# Nanobody design against a PaaI family thioesterase

The target was a PaaI family thioesterase from Sphingomonadaceae.

Target sequence: MRIQPNGKTTARVRIVPERKHSNLADNVHGGISLAFADIALFAAARTLGIAMGPRTVTVDLSMQFVGAGRLDEPLDAEVEIVRDTKHLVFLRGRLVQAPAEAGSDSPHIVASFSGMLKKGG

Starting nanobody, numbered sequentially along the chain: QVQLVESGGGLVQAGGSLRLSCAASGSISGIITMGWYRQAPGKERELVAAILLRSGITYYADSVKGRFTISRDNAKNTVYLQMNSLKPEDTAVYYCAAFDLSDMLLYWGQGTQVTVSS

Folding the sequences together gives this model.
Amino acid sequence: MRIQPNGKTTARVRIVPERKHSNLADNVHGGISLAFADIALFAAARTLGIAMGPRTVTVDLSMQFVGAGRLDEPLDAEVEIVRDTKHLVFLRGRLVQAPAEAGSDSPHIVASFSGMLKKGG
Amino acid sequence: QVQLVESGGGLVQAGGSLRLSCAASGSISGIITMGWYRQAPGKERELVAAILLRSGITYYADSVKGRFTISRDNAKNTVYLQMNSLKPEDTAVYYCAAFDLSDMLLYWGQGTQVTVSS
């Protein structure tokens, strides 16, 4: 998993979902997307310098599964800090991959999400 | 390695209820999400419900919202799917799935048949 700032309030978190010996699907399932979005909230907040304690927890994650994710290709969570307060961090983002069609400039959107972390400490 | 064992499937009349169970065992400390998927004949496998094990936040497909409830028992490493007000359209093989952060893998159970007769 690679993480980098993409602006003062934005970060990009990347994984490469690999095919395991699963005979049931050839794409990224919603379970992987949900887990990755949850991880990405924490990773983005920490990379962007949000002060968080060890008891910080996700208290809201709302997700829309937009399109099928492709295995063996990079999957990016583009995460934005919407607001950082004393007790809460409000975030939103998208899961995206490279365009599916050759010549397209539009990313392939796998999911959109919003989330909220409760700072603990 | 993670093993998932489902139980609770079967035949039920429309309007009835079933409760599915999925027990996780093995190297389970890295599992952060568990959920239920289903696959009807001739259709793609779809997410039905998921739960983030640490926070307890749940997620439901629109087609089951208000009828199905996912829950967890962390002491038993088990998740449940309570299925109420079942419809013939709910007929499918239901699969338990778990996502392990440590190896970035999605693990699957063997599936349990749910058949809803009209």

All structures and binding effects described here were computed, and none was measured in an experiment.

## The binder's CDR loops

Step 1 made the change I57→L in CDR2 of the starting nanobody, which had no reliably modelled position on the target and hence no assignable contacts. The variant ranked about level with the start. It too lacked a settled pose, and the start remained the current lead.

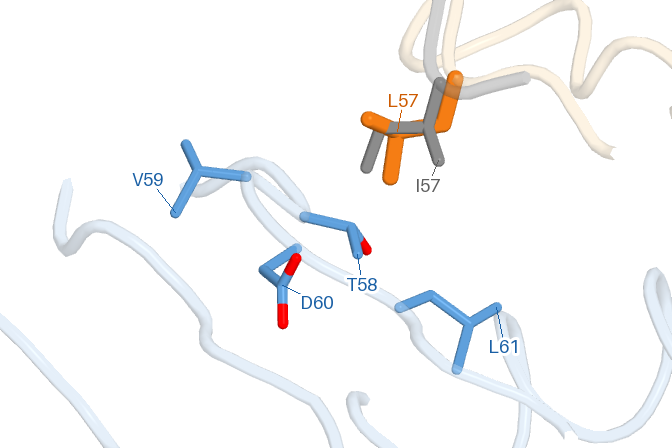
Binder I57→L near target T58, V59, D60 and L61, with the old side chain gray, the new one orange and target residues blue. Each close-up shows one of several predicted models, with close polar atoms joined by dashes; the description keeps to bonds found in a majority of the models.

Step 2 combined R54→V + Y59→Q + F99→L + L101→F across CDR2 and CDR3, again without known contacts. It scored below the current lead, and its uncertain placement left the loss unexplained.

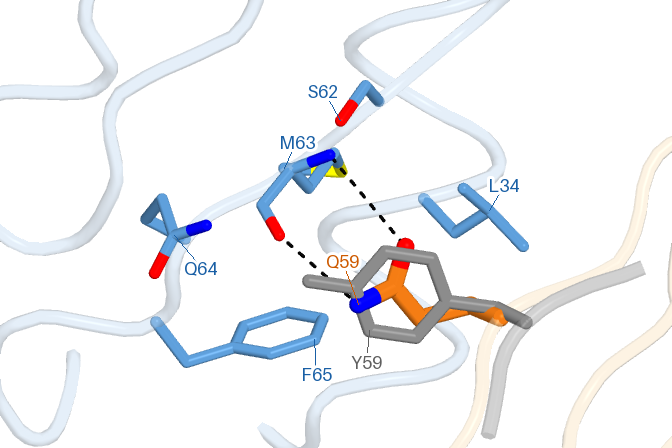
Binder Y59→Q near target L34, M63 and F65.

In step 3, Y59→R + F99→Y put more polar groups at two of those positions. Predicted binding was weaker, and no dependable pose emerged.

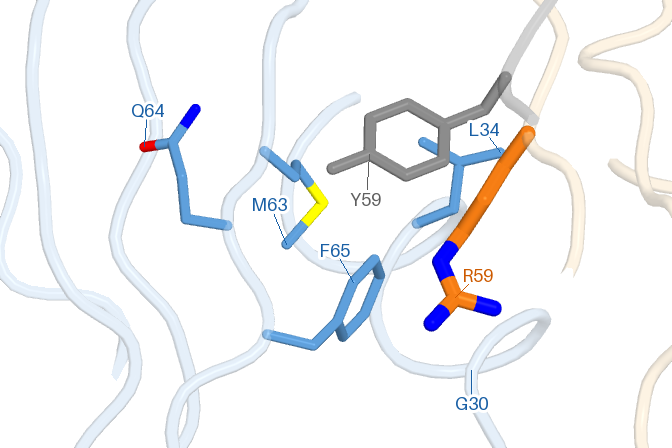
Binder Y59→R near target L34, M63 and F65.

Step 4 spanned all three loops with T33→Q + S55→L + Y59→L + F99→M. This variant ranked lower, and its position on the target remained unresolved.

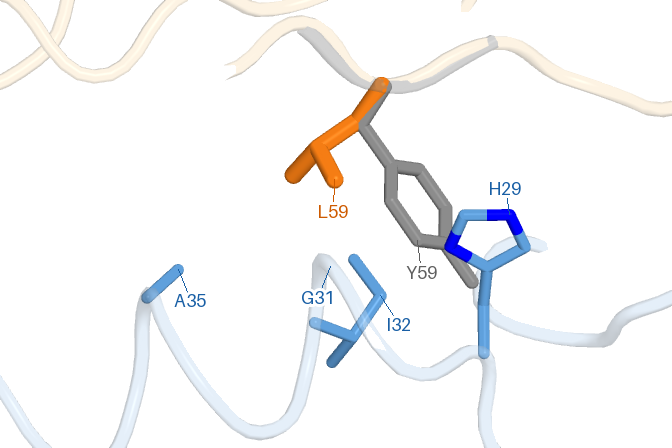
Binder Y59→L near target H29, G31, I32 and A35, with the old binder laid onto the new pose.

Step 5 exchanged bulky side chains for charges or glycine through I32→E + Y59→G + F99→R + L106→G. It scored below the current lead, still without a credible pose. Steps 2 to 5 had all replaced both Y59 and F99, so neither could be blamed individually.

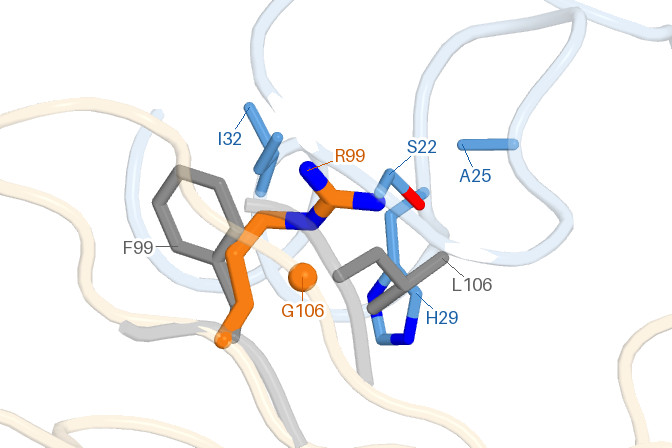
Binder F99→R + L106→G near target S22, H29 and I32, with the old binder laid onto the new pose.

Step 6 paired Y59→L in CDR2 with L106→F in CDR3, neither of which yet had defined partners. The design ranked higher and became the current lead. A credible pose now appeared, with binder L59 against target L34 and F65, and binder F106 against target G31 and I32. Both patches plausibly suited nonpolar side chains, and a glycine leaves room for a ring to approach the helix, but the two contributions were not separated.

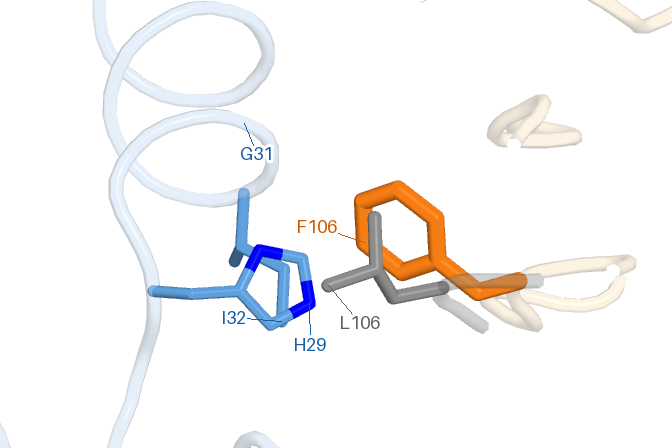
Binder L106→F near target H29, G31 and I32.

## The target helix around G31 and L34

Step 7 tested L59→F, where the leucine lay against target L34 and F65. Predicted binding was essentially unchanged, so leucine stayed. The ring met target L34 and L61 instead, while binder I32 lost its contact with target A35, suggesting an even exchange of hydrophobic contacts.

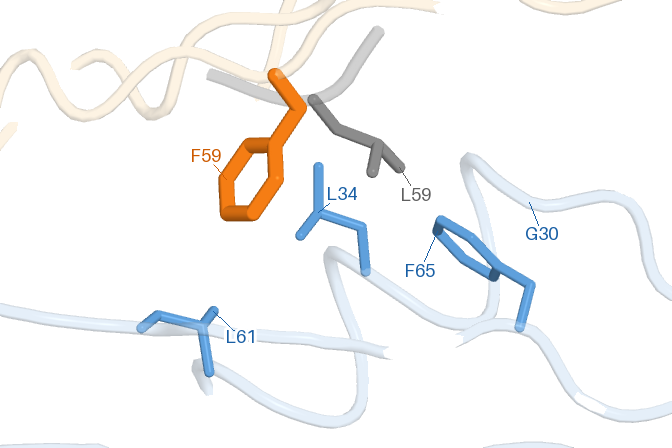
Binder L59→F near target L34, L61 and F65.

Step 8 introduced T33→M + L105→S. In CDR1, the threonine had only grazed target G31 and A35, while in CDR3 the leucine had rested on target K20. The pair scored above the current lead and was carried forward. Binder M33 settled against target G31, and S105 made only light contact with target K20 and H21. Methionine may have filled the space over the helix better, although a benefit from serine in polar surroundings was also possible.

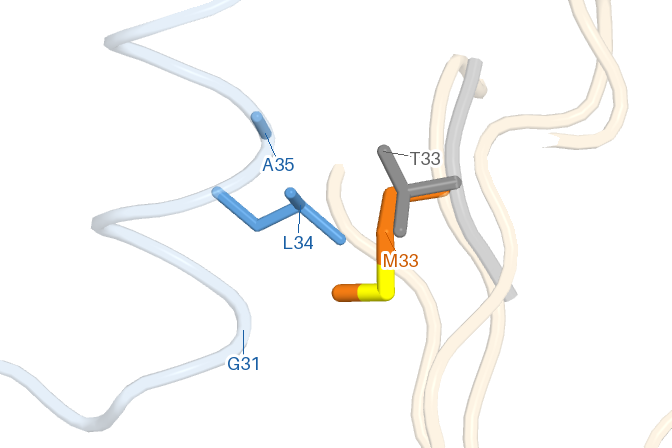
Binder T33→M near target G31, L34 and A35.

Step 9 applied L52→F + Y107→F, replacing a CDR2 leucine that contacted target L34 and D38 and a CDR3 tyrosine that brushed target H21. Predicted binding was much weaker, and the pose became unreliable. Crowding of the helix by the larger ring at 52 was one possible cause, and loss of the tyrosine hydroxyl another.

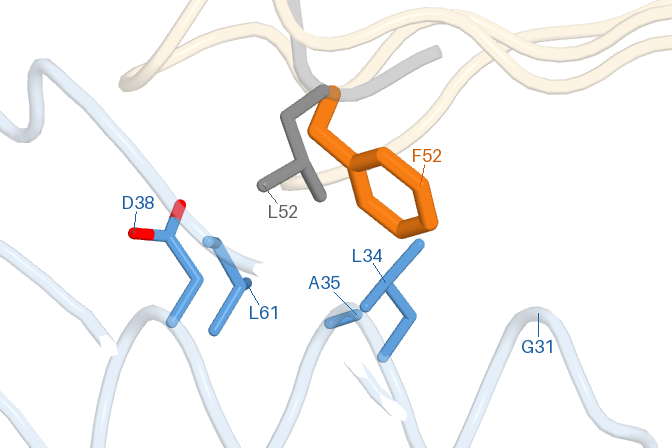
Binder L52→F near target L34, A35 and D38.

Step 10 made L52→I + L59→F + F99→Y + F106→N. Besides the L52 and L59 contacts already described, this involved F99 on target A35 and F106 on target G31 and I32. The variant ranked far lower and could not be placed with confidence. Since L59→F had been neutral earlier, suspicion fell on the other changes, two of which brought polar groups to nonpolar surface.

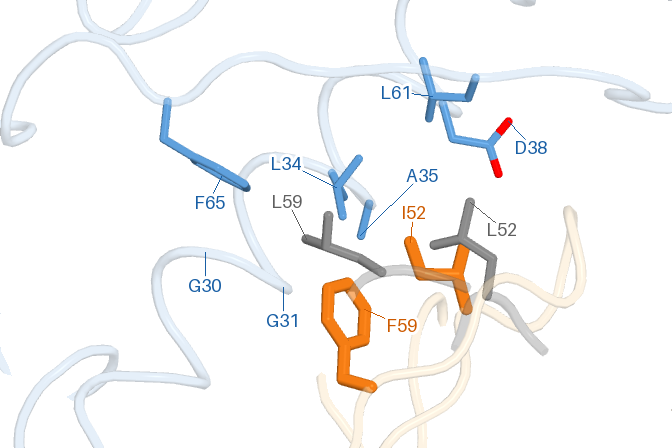
Binder L52→I + L59→F near target L34, D38, L61 and F65.

Step 11 isolated L52→I, at the position touching target L34 and D38. It scored below the current lead. Isoleucine kept those partners and added target A35, so lost contacts did not explain the result. Branching closer to the backbone may have fitted the site less comfortably.

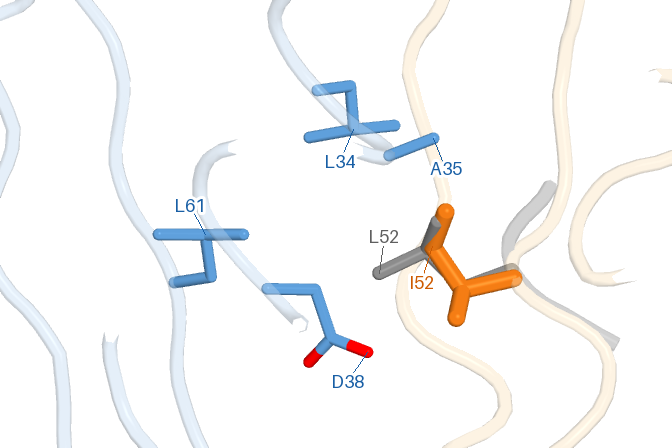
Binder L52→I near target L34, A35 and D38.

In step 12, M33→T + F99→R restored the original threonine where methionine met target G31, and replaced the ring beside target A35. The design ranked far lower, with no trustworthy pose. Burying a charge against a nonpolar helix face would probably be costly, though the reversion at 33 could have contributed.

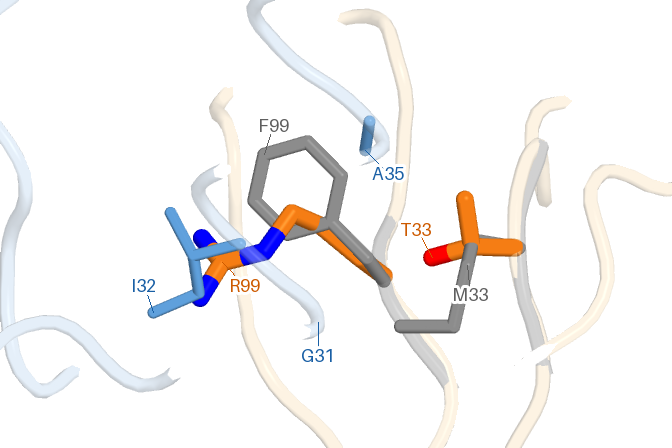
Binder M33→T + F99→R near target G31, I32 and A35, with the variant laid onto the earlier design's pose.

## CDR3 and the target surface near I15 and H21

Step 13 lengthened a CDR3 acid with D103→E, the aspartate having made only glancing contact with target K20. The ranking hardly moved, and the change was set aside. Glutamate merely skimmed target H21, consistent with a peripheral position.

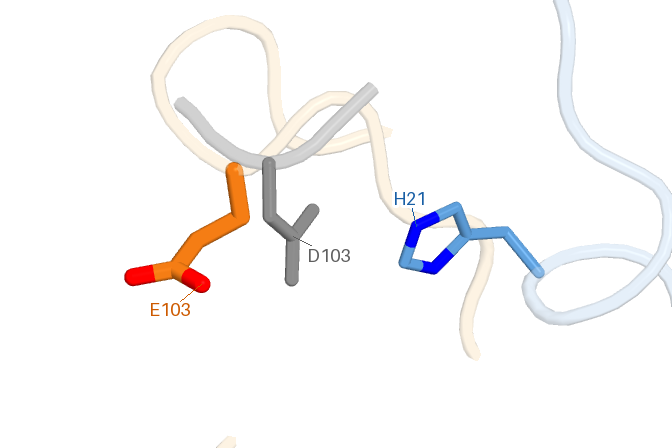
Binder D103→E near target H21.

Step 14 combined L52→Q + R54→K + I57→L + M104→E. Binder L52 had touched target L34 and D38, and R54 had hydrogen-bonded to the backbone of target P54 and T56. Binder I57 had lain along target T58, D60 and L61, and M104 against target I15. Predicted binding was far weaker, and the pose was no longer well defined. Polar replacements at 52 and 104 may have spoiled hydrophobic packing, and lysine may not have reproduced the arginine's hydrogen bonds.

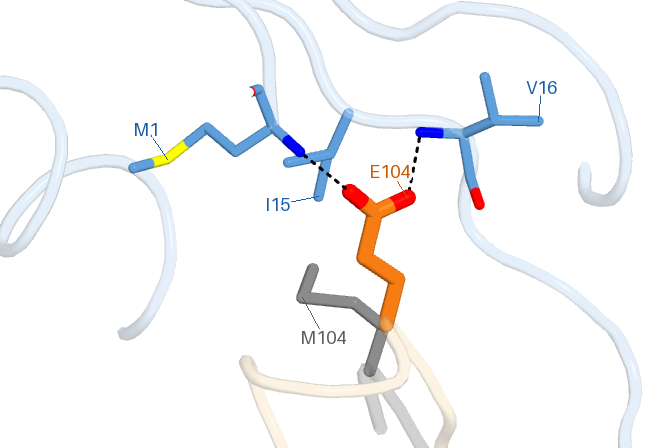
Binder M104→E near target M1, I15 and V16.

Step 15 introduced G30→D + L59→W + D103→E + M104→F. Binder G30 in CDR1 had no persistent partner, L59 met target L34 and F65, D103 grazed target K20, and M104 touched target I15. The combination ranked higher and became the current lead.

Binder W59 kept the leucine's partners and added a hydrogen bond to the backbone of target M63. Binder F104 reached target F36 and I39 as well as I15, with a backbone hydrogen bond to target H21. Binder E103 formed a backbone hydrogen bond with target K20, whereas D30 still had no steady contact. Elsewhere, framework E44 engaged target N23, and binder S55 bonded to the backbone of target T58. Binder S55 and I57 lost their packing with that threonine, as did L52 with target L34. The two aromatic residues offered the likeliest explanation for the gain, though neither was tested alone.

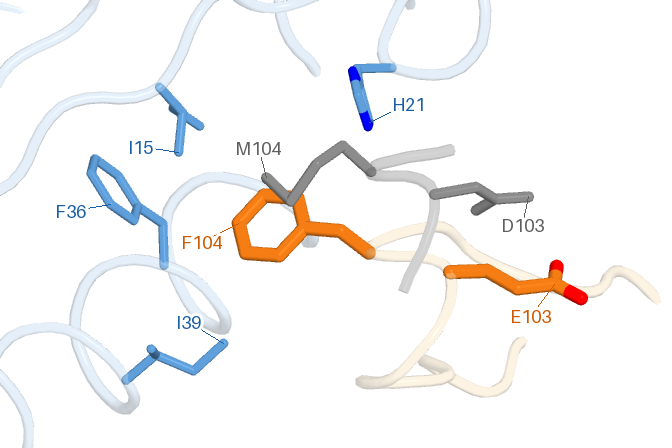
Binder D103→E + M104→F near target I15, H21, F36 and I39.

## The target strand around V59 and the neighbouring helix

Step 16 made F99→W + F106→R. By then binder F99 contacted target I32, A35 and I39, and F106 contacted target H29, G31 and I32. The variant scored far below the current lead and lacked a convincing pose. Tryptophan may have been too large for its site, or arginine too polar for the surface that F106 had covered.

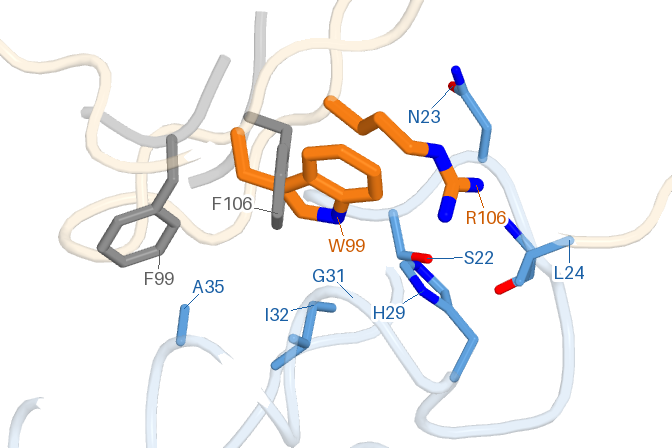
Binder F99→W + F106→R near target H29, G31, I32 and A35.

Step 17 shortened a CDR2 side chain with I57→V, where isoleucine leaned on target V59. Predicted binding was stronger, and the change was retained. Valine touched the same residue, so the contacts did not explain the gain. A smaller side chain may simply have sat more easily beside the strand.

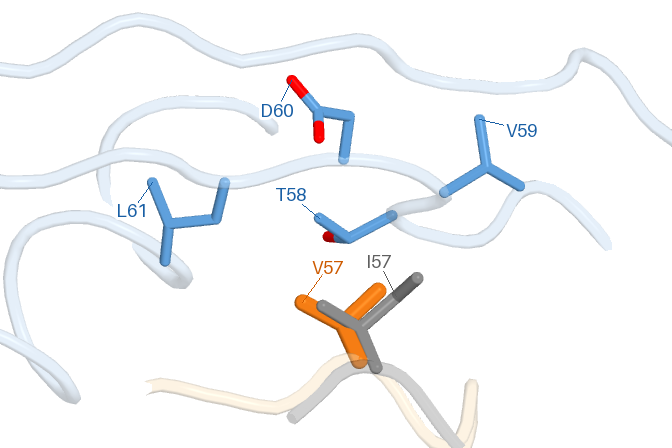
Binder I57→V near target T58, V59, D60 and L61.

Step 18 applied L52→M + S55→P + W59→F + F106→H. Binder L52 had contacted target D38 and T58, and S55 had touched target V57 while bonding to the backbone of target T58. Binder W59 had engaged target L34, M63 and F65, and F106 had covered target G31 and I32. The design ranked much lower, and its placement became uncertain. Proline and phenylalanine lack the hydrogen-bond donors of serine and tryptophan, which may have loosened the hold on the target's strand, but the cause was not isolated.

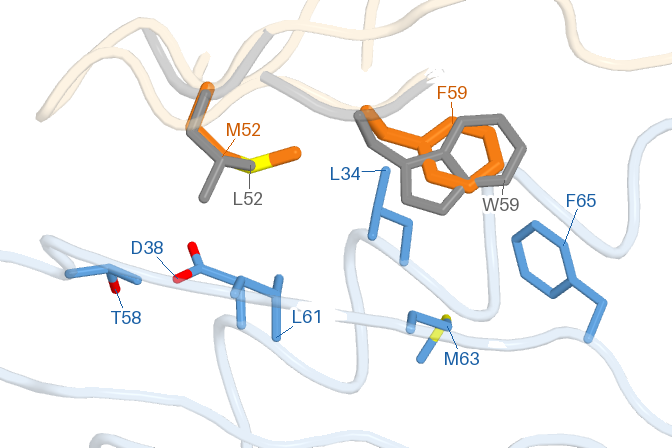
Binder L52→M + W59→F near target L34, D38, M63 and F65, with the variant laid onto the earlier design's pose.

Step 19 tested F99→L alone, at the position spanning target I32, A35 and I39. It scored far below the current lead. Leucine reached only target I32, while binder M33 lost target L34 and A35, and binder L52 lost target T58. Binder S55 and V57 gained contact with target T58, and E103 formed a salt bridge with target K20, but these did not compensate. The phenyl ring's size and shape apparently supported both its own contacts and the packing around it.

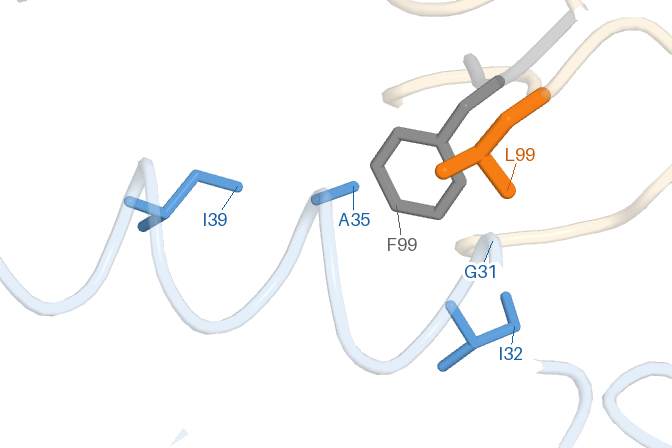
Binder F99→L near target G31, I32, A35 and I39.

## The interface as a whole

The best design came from step 17 and carried G30→D + T33→M + I57→V + Y59→W + D103→E + M104→F + L105→S + L106→F. It ranked far higher than the start, and its predicted interface was moderately confident.

Final sequence: QVQLVESGGGLVQAGGSLRLSCAASGSISDIIMMGWYRQAPGKERELVAAILLRSGVTWYADSVKGRFTISRDNAKNTVYLQMNSLKPEDTAVYYCAAFDLSEFSFYWGQGTQVTVSS

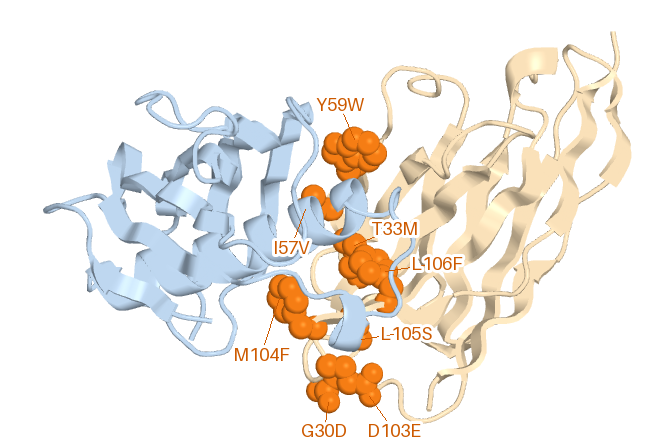
The final complex, with the target pale blue, the binder pale orange and side chains differing from the start as orange spheres.

The predictions favored close hydrophobic coverage of the target helix from G31 to I39. Binder F99 had the clearest individual support, lying across target I32, A35 and I39. Around it, binder M33 covered target G31, L34 and A35, F106 covered target G31 and I32, L101 met target I39, and F104 joined target I15, F36 and I39. Framework Y37 added a hydrogen bond to the backbone of target G31. The support for M33, F104 and F106 came only from combined changes.

Along the target's strand, the predictions favored leucine over isoleucine at binder 52, beside target D38 and T58, and valine over isoleucine at binder 57, beside target V59. Binder 59 accepted large hydrophobic residues near target L34 and F65, with tryptophan also bonding to the backbone of target M63. Binder R54 and S55 rested against target V57, and the serine bonded to the backbone of target T58.

The predictions argued against replacing F99 or L52, since every variant that did so ranked lower. Polar or charged side chains at binder 104 and 106 also appeared only in lower-ranking combinations. Such residues seemed better suited to the rim near target K20 and H21, where binder 103 accepted either acid and 105 accepted serine.